# Editing a minibinder against a Xenopus Suppressor of forked domain protein

Target, from a Xenopus laevis Suppressor of forked domain-containing protein: MLADVDVISKFAQLEFQLGDTERAKALFESTLSSYPKRTDLWSVYIDMMVKHGSQQEVRDIFERVIHLSLAAKKIKFFFKRYLKYEKKHGSTESVQAMKEKALQYVESQSSLAAT

Starting design, a 74-residue helical minibinder: SSAEVRRLVRRVQGLLREHRRVVAAGDMDVERLGDIYIKREKALARIGKILSPRQFEAVKAAIRAHAAREAAND

The site spans two helical stretches of the target, A72 to L83 and K99 to Q109, and the loop that follows from S110. Its lysines K73, K76, K80 and K99 lie among nonpolar residues such as F79, L83, L103 and V106. The starting binder lays its second helix across this surface, while side chains from all three of its helices gather around the target's L112.

Each reported effect rests on how a computer model rates the predicted complex, so neither structures nor outcomes are measured. Every mutant is built on and compared with the parent sequence, meaning the best design so far. Edited positions always belong to the binder.

## 1. I38->Y

I38, in helix 2, lies against the target's A72, K73 and K76. Tyrosine here is predicted to improve binding greatly. It keeps the same partners, while the binder's L33 gains contact with target A102, and its Y37 with target I75 and Y105. The larger ring may help by settling the helix differently on the site. This mutant becomes the parent sequence.

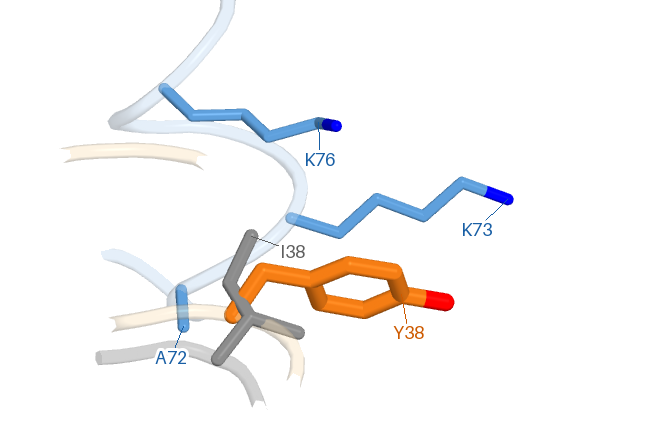
I38->Y beside target A72, K73 and K76, with the old side chain in gray, the new one in orange and target residues in blue. Dashes in these pictures mark polar contacts in a single prediction; the discussion ignores those that don't recur across predictions.

## 2. I63->L/R64->N

Both helix 3 residues touch target L112, and R64 also hydrogen bonds to its backbone. The pair of edits is predicted to be highly deleterious. The model no longer places the binder reliably, so the new contacts are unknown. A disturbed fit around L112 is plausible, but neither edit can be singled out.

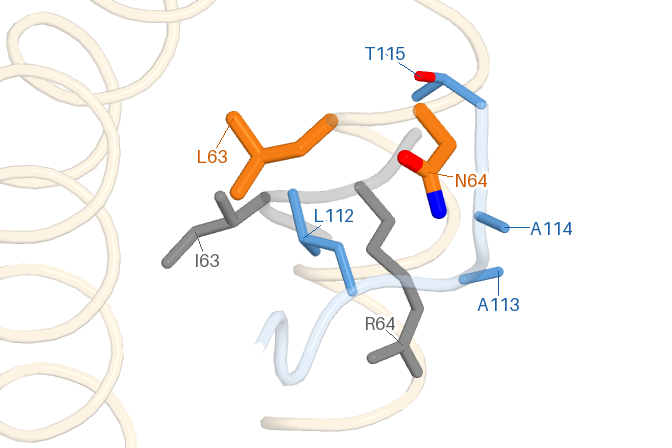
I63->L/R64->N near target L112 to T115.

## 3. E41->H/R64->L

E41, in helix 2, touches target A72 and hydrogen bonds to S110 and S111, including the S111 backbone. R64 holds the backbone of L112. Replacing both is predicted to impair binding severely, and no dependable complex emerges. Losing two polar anchors on the same loop could explain this, although their separate shares are unknown.

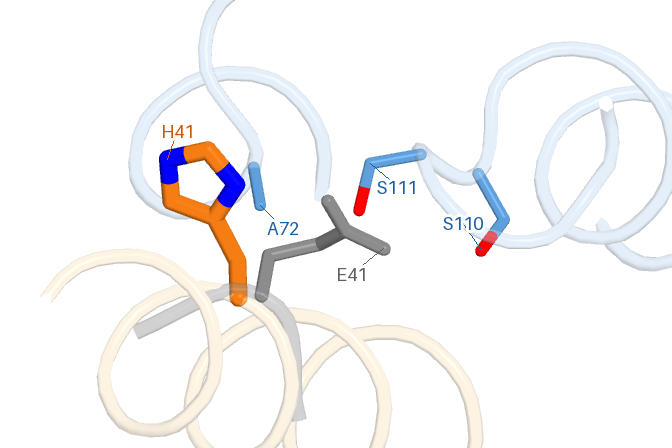
E41->H, laid onto the parent's pose, with target A72, S110 and S111.

## 4. G34->L

G34, in helix 2, has no side chain and only grazes target K76. The edit is predicted to be helpful. Leucine rests against K76 and F79 of the target, although the binder's E31 loses its salt bridge to K80. It probably fills a gap between the aromatic ring and the lysine's hydrocarbon stem, and leucine also favors a helix more than glycine does. L34 is carried forward.

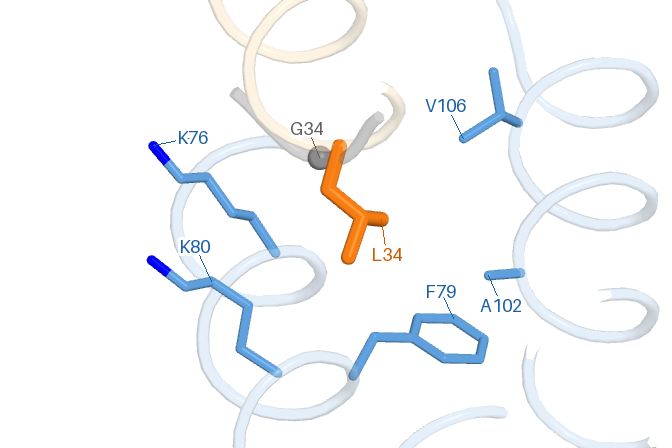
G34->L among target K76, F79, K80, A102 and V106.

## 5. L34->E

L34 now contacts target K76 and F79. Glutamate in its place is predicted to be very harmful, leaving the binder's position uncertain. Lysines are close by, but the cost of burying a carboxylate beside F79 probably outweighs any attraction to them.

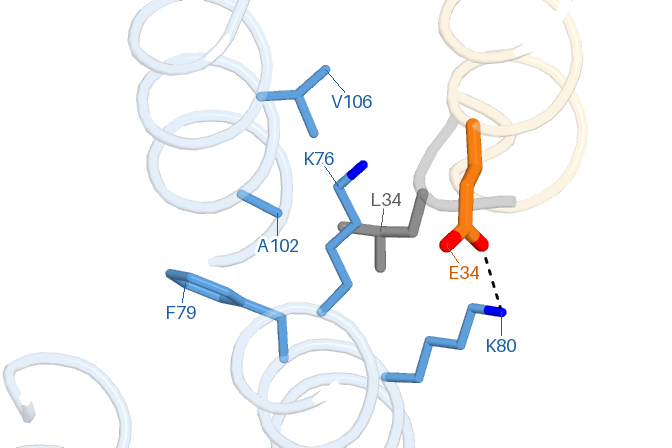
L34->E among target K76, F79, K80, A102 and V106.

## 6. K60->Q

K60, in helix 3, leans on target L112. The change to glutamine is predicted to be neutral. Q60 keeps that contact and adds a hydrogen bond to the target's S111 backbone. Such a bond may do little more than replace one to water. The parent sequence retains K60.

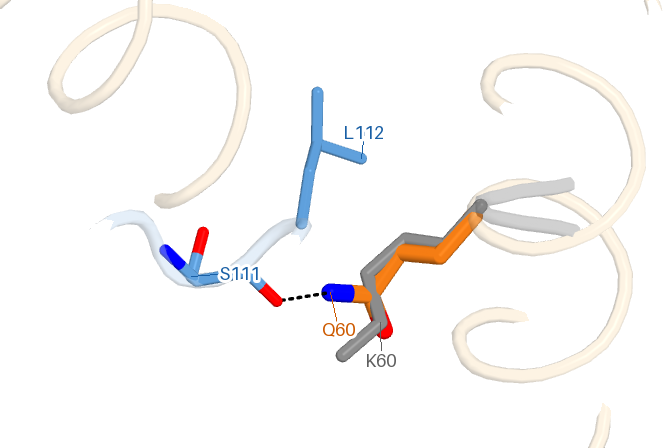
K60->Q beside target S111 and L112.

## 7. Y37->H/Y38->I

In helix 2, Y37 touches target A72, I75, Y105, V106 and S110, and Y38 touches A72 and K73. Together the edits are predicted to be beneficial. H37 makes a smaller footprint, on V106 and Q109, and the restored I38 reaches K76 as well as A72 and K73. The binder's E31 gains a salt bridge to K76 and its V30 contacts A102, while a hydrogen bond from its H19 to target E107 is among the losses.

With L34 present, two smaller side chains may let the helix sit better, but neither edit can take the credit alone. Both are carried forward, so the earlier tyrosine at 38 is gone.

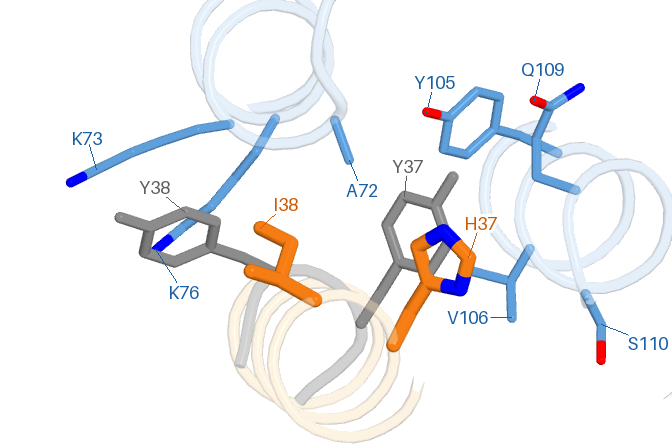
Y37->H/Y38->I with target A72, K73, K76, Y105, V106, Q109 and S110.

## 8. K60->V

K60 still rests on target L112. Valine is predicted to be harmless, with no gain to justify keeping it. It preserves the contact, although the binder's R64 loses its hydrogen bond to the L112 backbone. Neither that bond nor the charge at 60 appears essential.

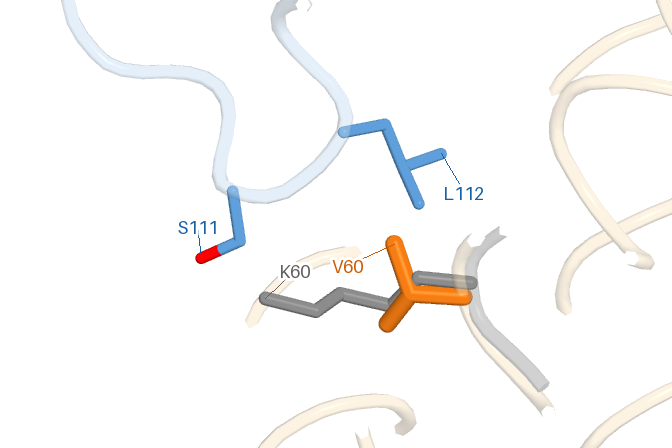
K60->V beside target S111 and L112.

## 9. E31->D/I63->V

E31, in helix 2, forms salt bridges with target K76 and K80, and I63 touches L112. Shortening both is predicted to leave binding about the same. D31 keeps both salt bridges and V63 still reaches L112, so preserving each residue's chemistry seems sufficient. The parent sequence is unchanged.

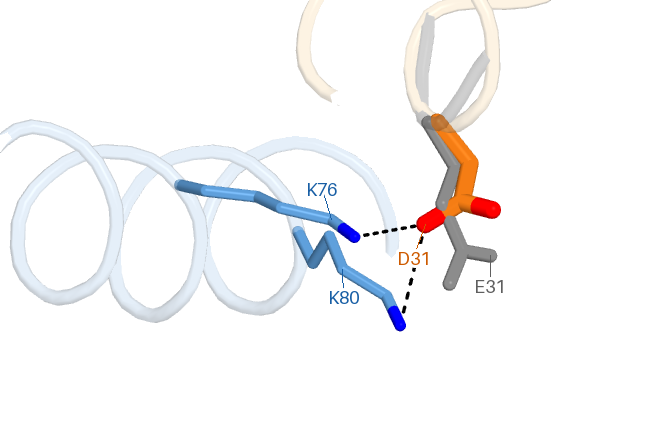
E31->D with target K76 and K80.

## 10. V30->Q/L44->Y

V30, early in helix 2, nestles against target L83, K99 and A102. Farther along, L44 touches L112. The model predicts this mutant to be strongly deleterious and finds no convincing way to dock it. Glutamine brings a polar group to a largely nonpolar patch, and tyrosine may crowd L112. Either or both could be responsible.

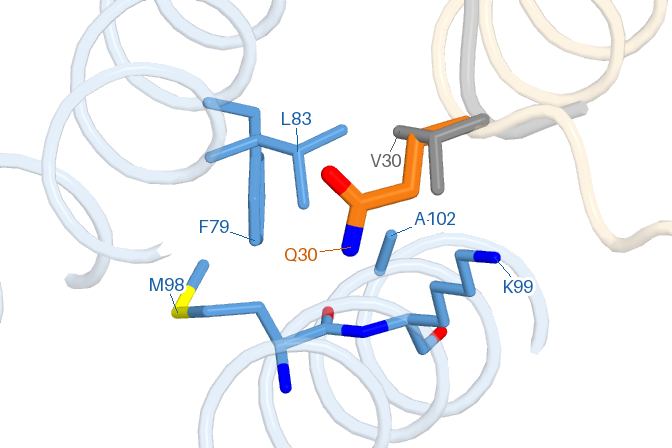
V30->Q, laid onto the parent's pose, with target F79, L83, M98, K99 and A102.

## 11. K49->A

K49, in helix 2, makes no lasting contact with the target. Its replacement is predicted to be neutral. Alanine also stays clear of the interface and suits a helix, which probably explains the indifference. The edit is not kept.

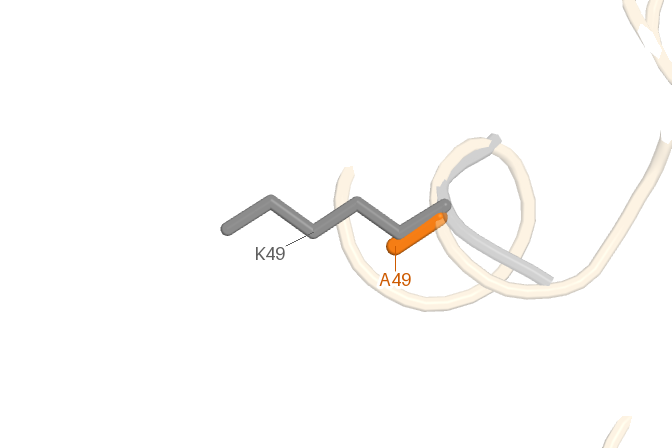
K49->A, with no target residue near enough to be drawn.

## 12. K60->E/R64->I

Both residues touch target L112, and R64 also contacts A114 and hydrogen bonds to the L112 backbone. The combination is predicted to be harmless but no better than the parent sequence. E60 and I64 still touch L112, while the hydrogen bond and the A114 contact disappear. Tolerance of isoleucine at 64 casts suspicion on E41->H in mutant 3, though that mutant has leucine at 64 and a different parent.

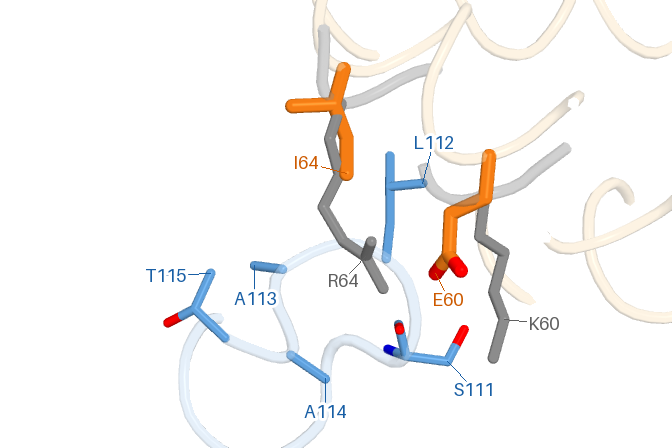
K60->E/R64->I along target S111 to T115.

## 13. R64->K

This edit alters R64 alone, with its contacts to target L112 and A114. Binding is predicted to be essentially unchanged. Lysine, also long and positive, keeps the L112 contact and backbone bond, and trades A114 for a hydrogen bond to T115. R64 stays.

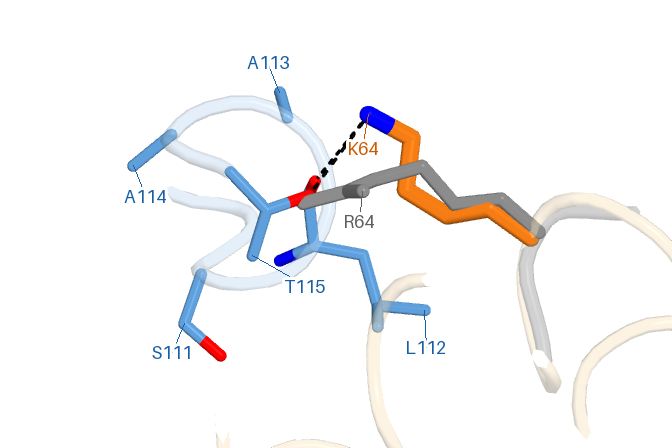
R64->K along target S111 to T115.

## 14. H37->M/K60->Y

H37 contacts target V106 and Q109, and K60 contacts L112. These edits are predicted to impair binding. M37 extends to A72 and Y105, Y60 touches L112, and the binder's L34 gains V106. However, its L44 and I63 lose contact with L112, and R64 loses its backbone bond. The bulky tyrosine may push L112 out of its nonpolar cradle, though an effect of methionine cannot be excluded.

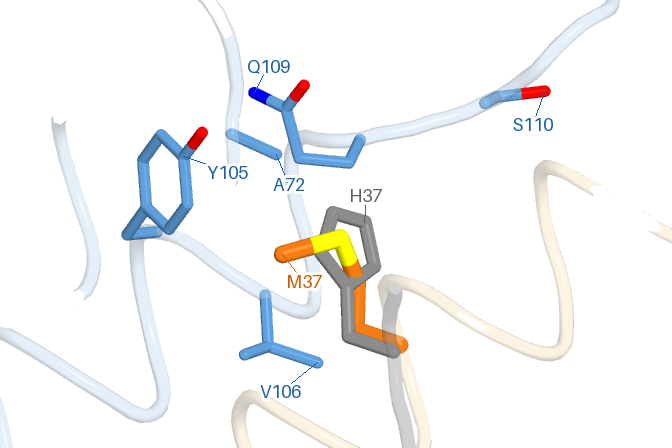
H37->M with target A72, Y105, V106, Q109 and S110.

## 15. L34->R

In the current parent sequence, L34 sits against target K76, F79 and Y105. Arginine is predicted to be highly harmful, and the model cannot settle on a bound arrangement. Repulsion from nearby lysines may contribute, but glutamate fares badly too. The simpler inference is that this spot needs a nonpolar side chain and accepts neither charge.

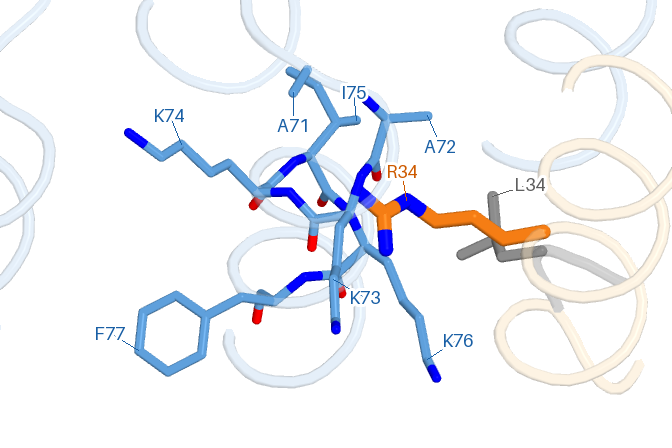
L34->R, laid onto the parent's pose, beside target A71 to F77.

## 16. V30->I/I38->V

V30 touches target L83, K99 and A102, and I38 touches A72, K73 and K76. Exchanging the two residue types is predicted to be deleterious. I30 contacts M98 instead of A102, V38 no longer reaches K73, and the binder's E31 loses its salt bridge to K76. Added bulk at 30, reduced reach at 38, or both may unseat the helix.

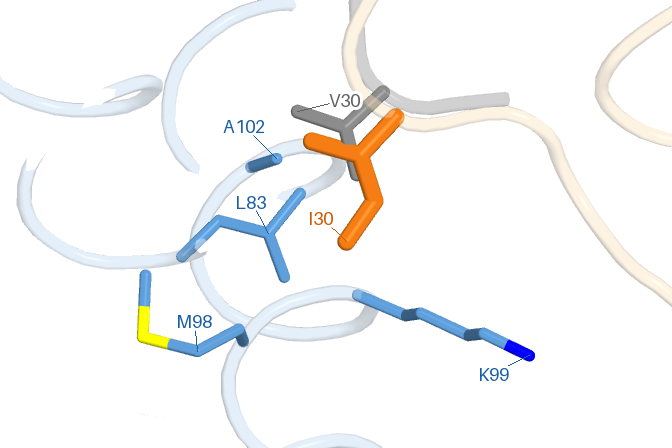
V30->I with target L83, M98, K99 and A102.

## 17. R64->H

R64 lies against target L112 and A114 and hydrogen bonds to the L112 backbone. The predicted effect of histidine is neutral. H64 leaves L112, instead touching T115 and bonding to the A114 backbone. The end of the target chain seems to offer interchangeable contacts, and the edit is not adopted.

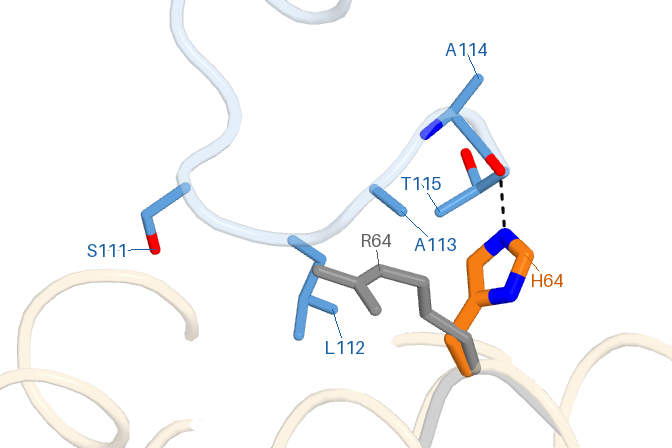
R64->H along target S111 to T115.

## The best design and what the target favors

Mutant 7 is the best overall and is predicted to bind far better than the starting design, with a confidently modelled interface. Its net edits are G34->L/Y37->H.

Final design: SSAEVRRLVRRVQGLLREHRRVVAAGDMDVERLLDIHIKREKALARIGKILSPRQFEAVKAAIRAHAAREAAND

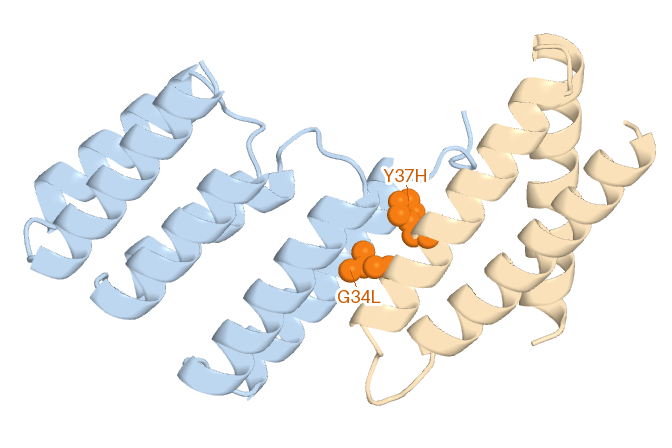
The whole final complex, with the target in pale blue, the binder in pale orange and the side chains that differ from the start as orange spheres.

The predictions favor a close, nonpolar fit along binder helix 2. The clearest preference is for leucine at 34, against target K76, F79 and Y105, over glycine or a charged residue. V30, H37 and I38 work well around it, though the evidence for them comes from paired edits, and tyrosine at 38 helps in the starting context. An acidic residue at 31, glutamate or aspartate, pairs with target K76 and K80. Binder D27 and D35 also form salt bridges to target lysines but are untested.

At the target's loop, the predictions favor keeping E41 for its hydrogen bonds to S111, and aliphatic side chains at 16, 44 and 63 around L112, although none of these is tested alone. Positions 60 and 64 accept varied chemistry without gain, and position 49 tolerates alanine. The changes to avoid are a charge at 34 and combinations that alter the fit at 30, remove E41 or disturb the residues enclosing L112. Extra contacts alone do not ensure better predicted binding.